Designing a minibinder against an excisionase family DNA binding protein

The binder covers an exposed β-strand of the target, an excisionase family DNA binding protein from Actinomycetes, along with the helical surfaces on either side. All structures and binding effects described here come from computation, not experiment.

Target sequence: MATSVDSTTRLFADAREVDLARDVLGTLTGPAGYLSVGRDDVAPHPVPPEVGRLIQQVLEAIASGSTITVSAVPSEVTTSTAAAMLGISRPTLMKMVKDGTLPAHKVGTHTRLRTGDVHAALRARRERERAAFAALLKLEGDDDE

Starting binder: QSEYIKINEDGVETEIEIDDTDEKLEIHTYIFLKNFVLIIEVEVPAENKSNFDLEKFIEIVVELGVELAKSLSQ

Structure prediction before any mutation:
Amino acid sequence: MATSVDSTTRLFADAREVDLARDVLGTLTGPAGYLSVGRDDVAPHPVPPEVGRLIQQVLEAIASGSTITVSAVPSEVTTSTAAAMLGISRPTLMKMVKDGTLPAHKVGTHTRLRTGDVHAALRARRERERAAFAALLKLEGDDDE
Amino acid sequence: QSEYIKINEDGVETEIEIDDTDEKLEIHTYIFLKNFVLIIEVEVPAENKSNFDLEKFIEIVVELGVELAKSLSQ
Repeated sequence: MATSVDSTTRLFADAREVDLARDVLGTLTGPAGYLSVGRDDVAPHPVPPEVGRLIQQVLEAIASGSTITVSAVPSEVTTSTAAAMLGISRPTLMKMVKDGTLPAHKVGTHTRLRTGDVHAALRARRERERAAFAALLKLEGDDDE
Repeated sequence: QSEYIKINEDGVETEIEIDDTDEKLEIHTYIFLKNFVLIIEVEVPAENKSNFDLEKFIEIVVELGVELAKSLSQ
């Protein structure tokens, strides 16, 4: 079973969900489209129209028949969250912090990381893996000649 | 095939990784806001690629980031 980050929401857009997204878009069509929000036993109230329009844009992507996952991650994250984002163990993450591979800072006794730095580390690793694979394919091609 | 796009619109940074394979098109979007990073991951099955407008999607997520930044910054 895959482990997801706390604020991760996966929206699988099958045929029925595509139709539902299109129905919601139909309701939101026009300048007065809005969504309502609620909290703590307070009656729901409309979100600002600009937020409603942003959600409409996400729904338009879903209506294209795609699977979409939307997550909101704090700009600073715990070591546990950072490790989950990178798909590595927390001890491995702490090793990367210690050797300077992954920037981090302290808040009290706790190590915190900026989400942008964690993402940059993930992208750099993916780039190295792609480069290594491409280099392997090039060596195999040379051998064939 | 992998592509990496970095867009800054109205001070809002959006990074988009596009990974196009025979099985699917994967798009990983990161919208950097003041207190949050909004992560939008899209998987388009190979059979639906012709129906997916990548340029429109990029416009949508960039505009989303800009509009959210306005609302959150007050």

The starting binder's fourth strand pairs with target T67 to V73, and the preceding loop meets target S75. Its second helix lies against target R53, L54 and Q57, while its first three strands face the target helix spanning G116 to R130. Mutations always refer to the binder, and each mutant is compared with the parent sequence, the best design so far.

1. What does F32Y/I60A do, given that F32 on the third strand rests against target G116 and I60 on the second helix against target Q57? Result: The modelled interface improves, and both mutations enter the parent sequence. Y32 keeps its contact and adds a hydrogen bond to target H119, while A60 touches target R53 and Q57. The new hydroxyl or a closer helix fit could be responsible.

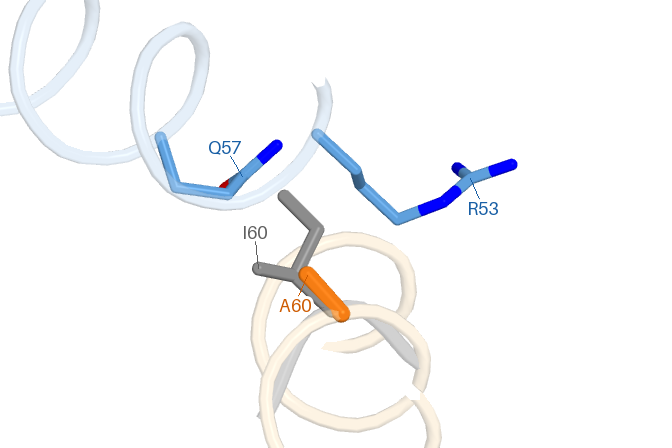
I60A near target R53 and Q57, with the old binder overlaid on the new pose, the old side chain gray, the new one orange and target residues blue. Each close-up shows one of several predicted models, with close polar atoms joined by dashes; the discussion ignores those that don't recur across predictions.

2. How does E15D/V37Q/E41D fare? E15 forms a salt bridge with target R123. On the fourth strand, V37 and E41 pair with the backbone of target V73 and T69, and V37 also touches target T115. Result: Predicted affinity is far lower, and the mutant is discarded. No reliable pose emerges. Glutamine and aspartate favor strands less than valine and glutamate, so the pairing may suffer.

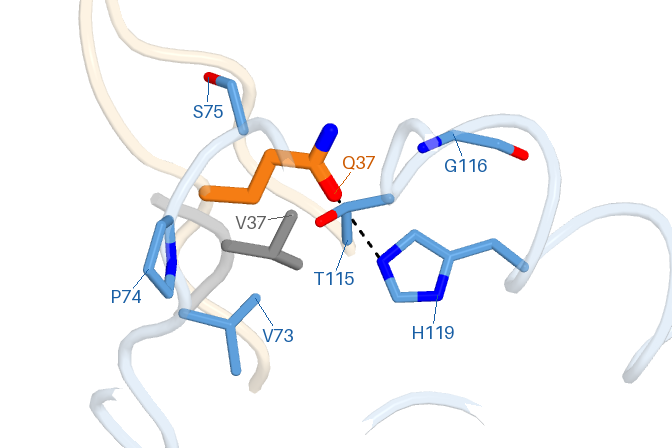
V37Q with target V73, S75, T115 and H119.

3. What follows from Y32L/K56Y/E63H? Y32 bonds to target H119, while on the second helix K56 grazes target Q57 and E63 forms a salt bridge with target R53. Result: The combination is predicted to be damaging and is dropped. The binder cannot be placed with confidence, so blaming the missing hydroxyl or acid is only a guess.

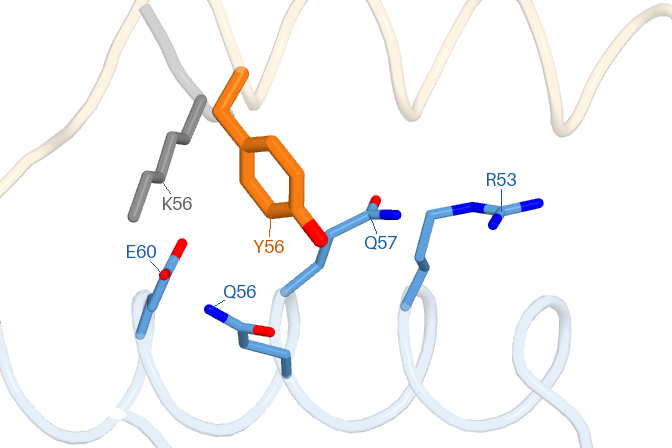
K56Y with target R53, Q56, Q57 and E60.

4. Consider Y32E/L38F: what happens on replacing the ring beside target G116 and H119 and enlarging a fourth-strand residue that brushes target V70 and S71? Result: The modelled interface deteriorates, so the parent sequence stands. F38 reaches target A72, but E32 loses the hydrogen bond and scarcely meets target G116. Glycine leaves an open patch that a ring probably covers better.

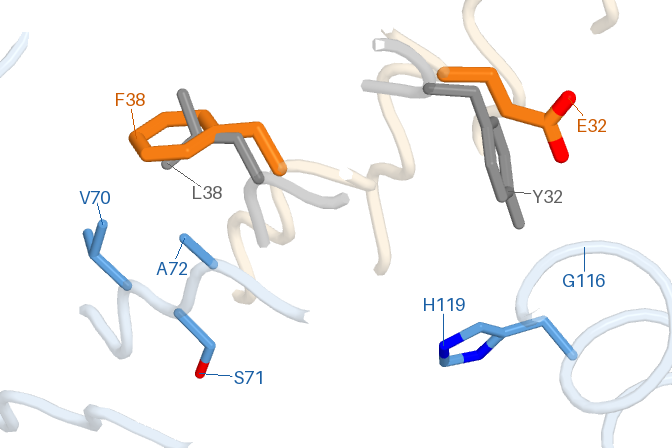
L38F and Y32E with target V70, S71, A72, G116 and H119.

5. Does I39L matter, where isoleucine pairs with the backbone of target S71 and leans on target V73? Result: Predicted affinity is lower, and isoleucine stays. L39 keeps the pairing and loses the side-chain contact, though that loss need not be the cause. Leucine's different branching may fit this site awkwardly.

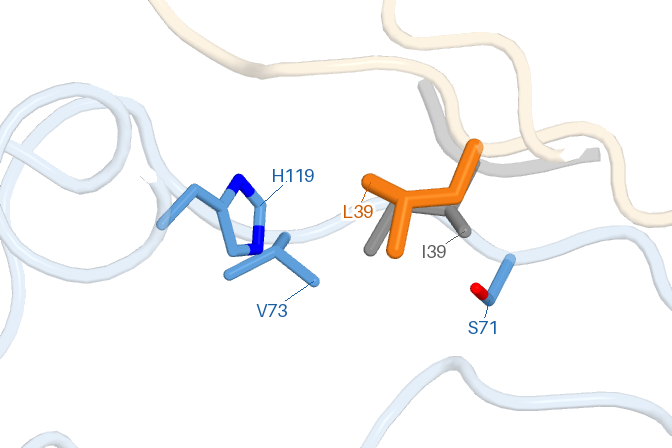
I39L with target S71, V73 and H119.

6. What about F36Y/D53N? The backbone of F36 bonds to target S75, and loop residue D53 lightly touches target Q57. Result: The pair is predicted to be tolerated, with no gain, and is not kept. Both contacts persist, probably because neither depends on the altered atoms.

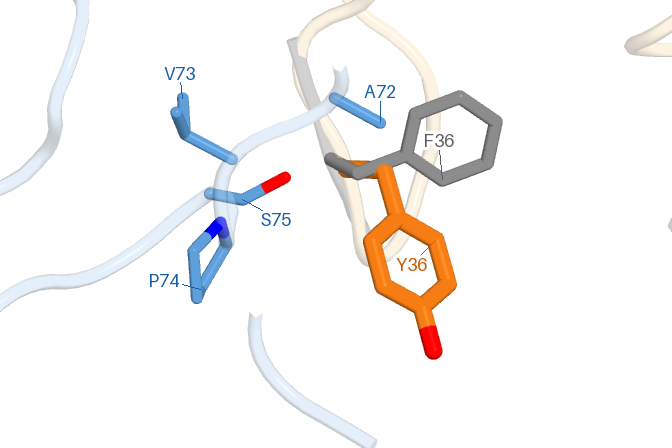
F36Y with target A72, V73, P74 and S75.

7. How does the binder respond to E17G/A60T/E63A? E17 on the second strand forms salt bridges with target R123 and R126, A60 touches target R53 and Q57, and E63 pairs with target R53. Result: The modelled interface deteriorates, and all three are rejected. The salt bridges at these positions vanish, T60 trades target Q57 for L54, and binder Y32 loses its hydrogen bond. Removing acids opposite arginines is a plausible cause.

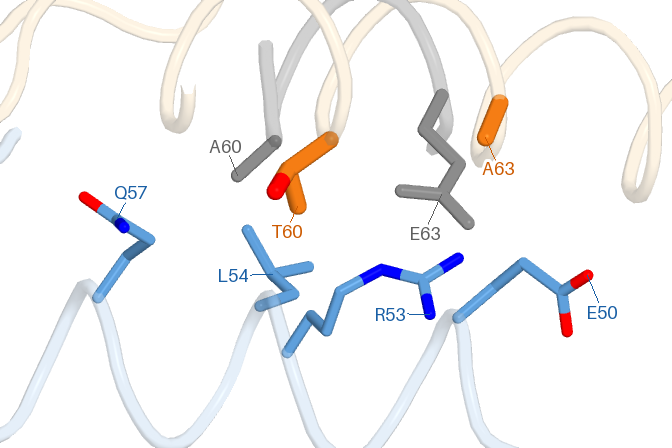
A60T and E63A with target E50, R53, L54 and Q57.

8. What does F57H change, where the second helix lays a phenyl ring against target Q57? Result: It is predicted to be advantageous and joins the parent sequence. H57 hydrogen-bonds to that glutamine, binder L64 gains contact with target E50 and R53, and binder N48 bonds to the backbone of target G65. A polar ring seems to suit the amide better.

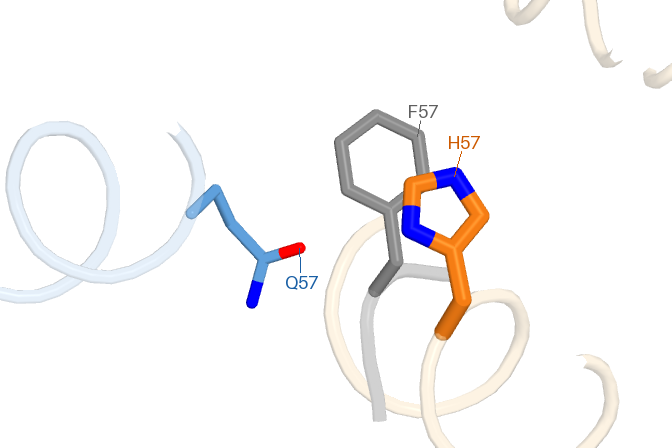
F57H with target Q57.

9. Where does Y4F/N35D/I39S lead? Y4 on the first strand lies against target R123, loop residue N35 bonds to target S75 through its backbone, and I39 meets target S71 and V73. Result: Predicted affinity is about the same, and the parent sequence is retained. F4 and D35 preserve their contacts. S39 keeps the pairing but leaves target V73, suggesting that this side-chain contact is dispensable here.

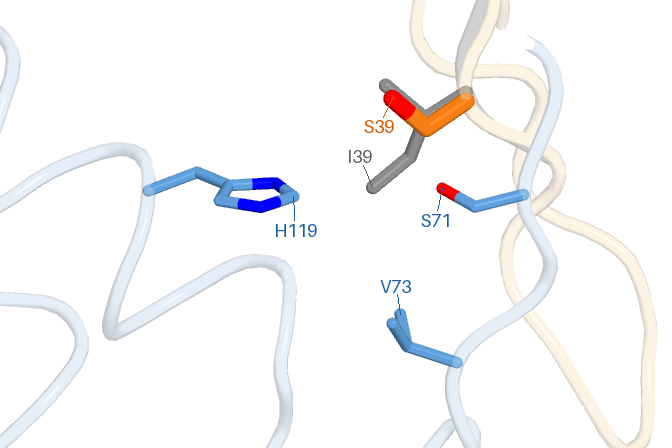
I39S with target S71, V73 and H119.

10. And N35D/I39P/E59D, which alters those same loop and strand positions plus a helix residue with no lasting target contact? Result: The modelled interface deteriorates sharply, and the mutant is set aside. D35 still bonds to target S75 and P39 still meets target S71 and V73, so the contacts offer little explanation. Proline is the likeliest cause, since it lacks a backbone NH and distorts strands.

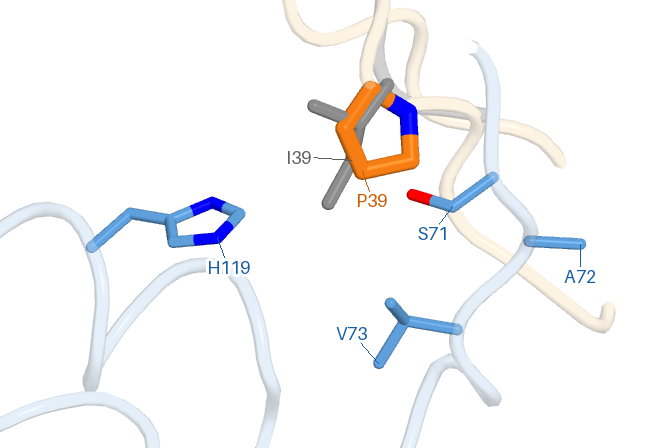
I39P with target S71, A72, V73 and H119.

11. What is the effect of Y4K on the position lying against target R123? Result: It is predicted to be damaging, so tyrosine remains. K4 makes no stable contact, while binder E17 loses target R126 and binder Y32 its bond to target H119. An aromatic ring can stack against arginine, whereas lysine is probably repelled.

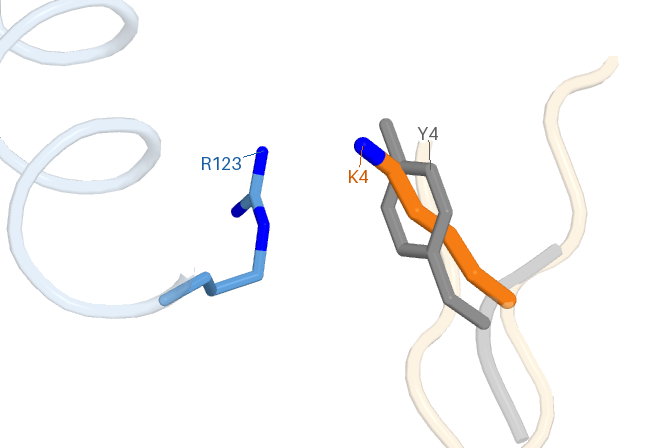
Y4K with target R123.

12. How does E17D/H28R/V44T compare? E17 bridges target R123 and R126, H28 on the third strand has no regular partner, and V44 on the fourth just reaches target S66. Result: Predicted affinity is higher, and all three are carried forward. T44 hydrogen-bonds to target S66, a possible source of the gain. Yet D17 bridges only to target R123, and R28 sits near the like-charged target R126, so the contacts explain the outcome only partly.

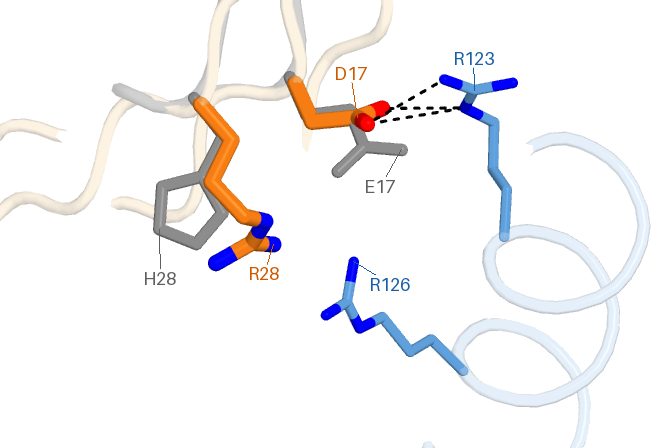
E17D and H28R with target R123 and R126.

13. What comes of Y4F/I39S/S71F? Y4 contacts target R123, I39 contacts target S71 and V73, and the binder's own S71, on its second helix, hydrogen-bonds to target E50. Result: The modelled interface is essentially as good as before, and the mutations are not adopted. F4 holds its contact, S39 keeps only the pairing, and binder D17 loses its salt bridge. F71 rests against target E50, perhaps offsetting the missing hydrogen bond.

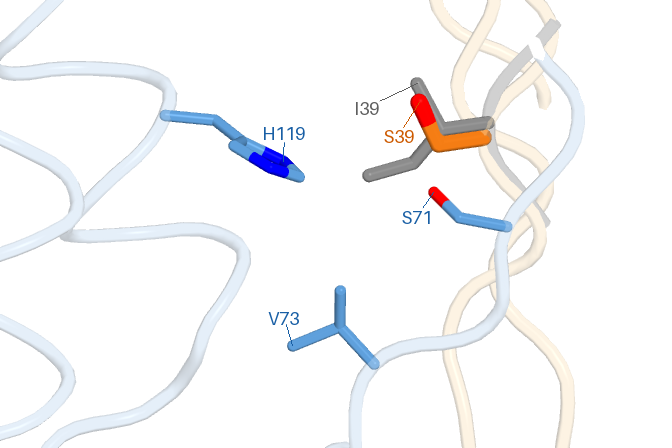
I39S with target S71, V73 and H119.

14. What does E15D/E23K/E47P do, shortening an acid paired with target R123 and changing loop and first-helix residues that stay clear of the target? Result: Predicted affinity falls, and the parent sequence is unchanged. D15 keeps the salt bridge, and K23 and P47 gain no partners. The contacts leave this unexplained, though an effect on the binder's fold is possible.

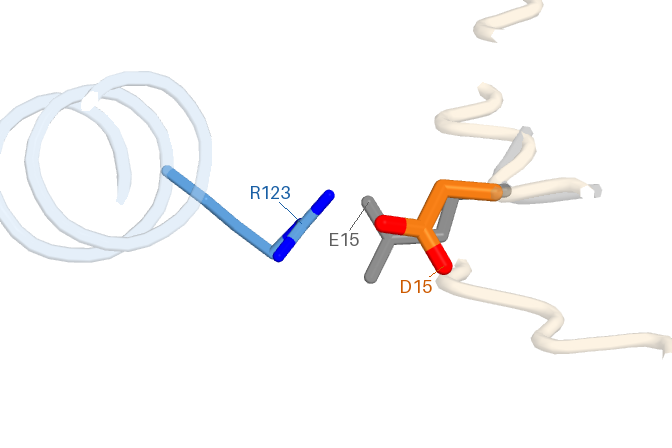
E15D with target R123.

15. Does F52Y make a difference in a loop that skims target S64 and S66? Result: The modelled interface deteriorates, so phenylalanine stays. Y52 only brushes target S66, while binder K56 loses its salt bridge to target E60 and binder H57 its bond to target Q57. The added hydroxyl may displace the neighboring helix.

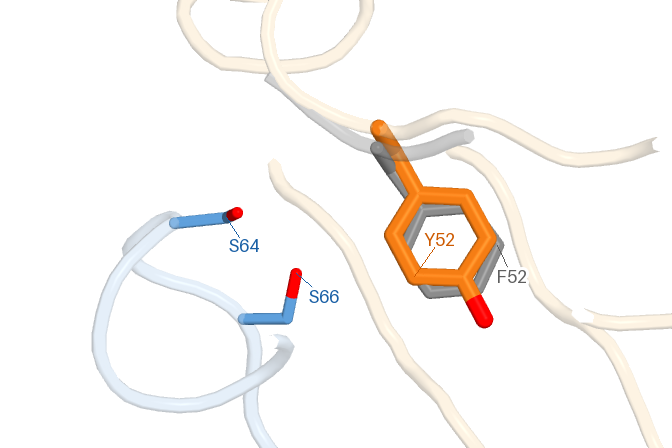
F52Y with target S64 and S66.

16. What happens with N35D alone, in the loop beside target S75? Result: It is predicted to be tolerated, without benefit, and is left out. The hydrogen bonds survive, presumably because they use the binder's backbone. This also strengthens the suspicion of proline in mutant 10.

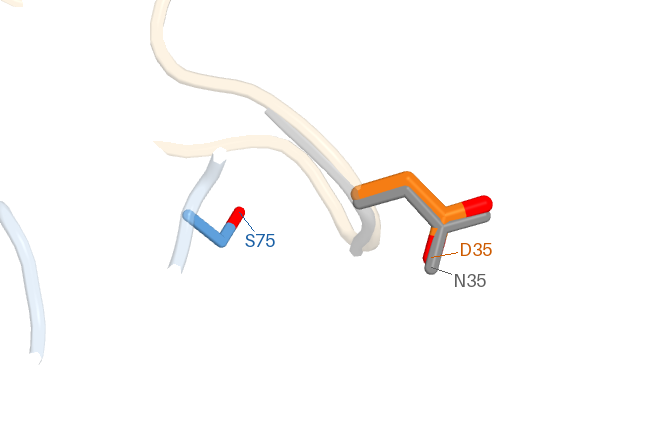
N35D with target S75.

17. How does H57L/L64Y turn out? H57 bonds to target Q57, and L64 nestles among target E50, R53 and L54. Result: The pair is predicted to be damaging and is discarded. L57 bonds to the glutamine through backbone instead, and Y64 retains only target L54. Binder I40 and V42 lose target I68, despite new contacts around target A61 and S64. The bulkier tyrosine may shift the binder, but neither mutation is isolated.

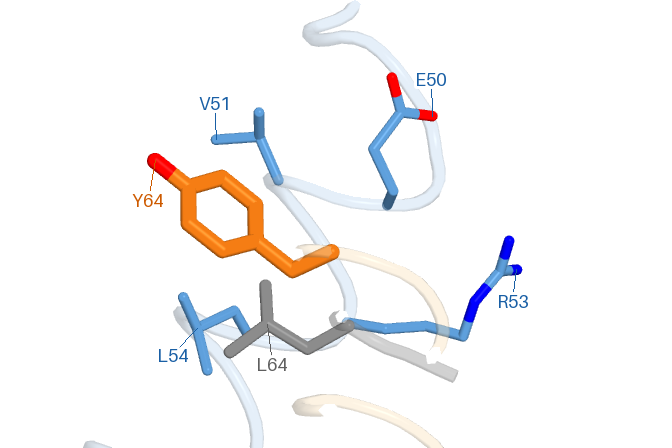
L64Y with target E50, V51, R53 and L54.

18. What is the outcome of Y4F/K34P/I39S? Y4 contacts target R123, the backbone of loop residue K34 bonds to target S75, and I39 meets target S71 and V73. Result: Predicted affinity hardly moves, and the parent sequence stands. F4 keeps its contact and S39 its pairing, while P34 loses the hydrogen bond and binder D17 its salt bridge. A loop may accommodate proline more easily than a paired strand does.

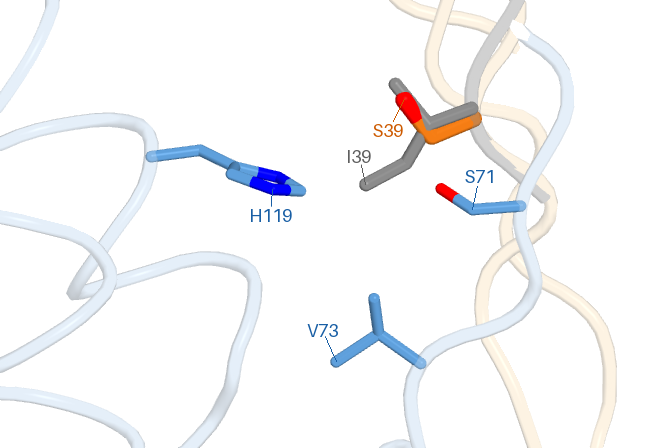
I39S with target S71, V73 and H119.

The best design overall is mutant 12, which carries E17D/H28R/F32Y/V44T/F57H/I60A. Its interface is modelled with confidence, and its predicted affinity is far higher than that of the starting binder.

Final binder: QSEYIKINEDGVETEIDIDDTDEKLEIRTYIYLKNFVLIIEVETPAENKSNFDLEKHIEAVVELGVELAKSLSQ

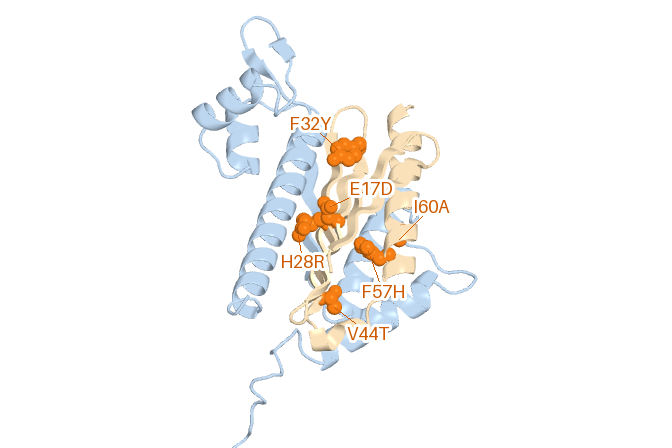
The whole final complex, with the target pale blue, the binder pale orange and side chains that differ from the start as orange spheres.

The predictions favor a regular strand pairing binder V37, I39, E41 and E43 with target V73, S71, T69 and T67. Binder I40 and V42 cover target I68, and T44 offers a hydroxyl to target S66. Position 39 does well with isoleucine and accepts serine in the combinations tried, while the loop beside target S75 works through its backbone and allows some variety.

Facing the arginine-rich target helix, the favored binder has an aromatic ring at 4, acids at 15, 17 and 19 for target R123 and R130, and tyrosine at 32 for target G116 and H119. On its second helix, the predictions favor histidine at 57 for target Q57, alanine at 60, leucine at 64 against target L54, and acids near target R53.

The single mutations to avoid, by prediction, are Y4K, I39L and F52Y. Proline at 39, nonaromatic residues at 32, tyrosine at 64, removal of the acids at 17 and 63, and E15D, V37Q or E41D also look unfavorable, although they appear only in combinations and their individual effects remain uncertain.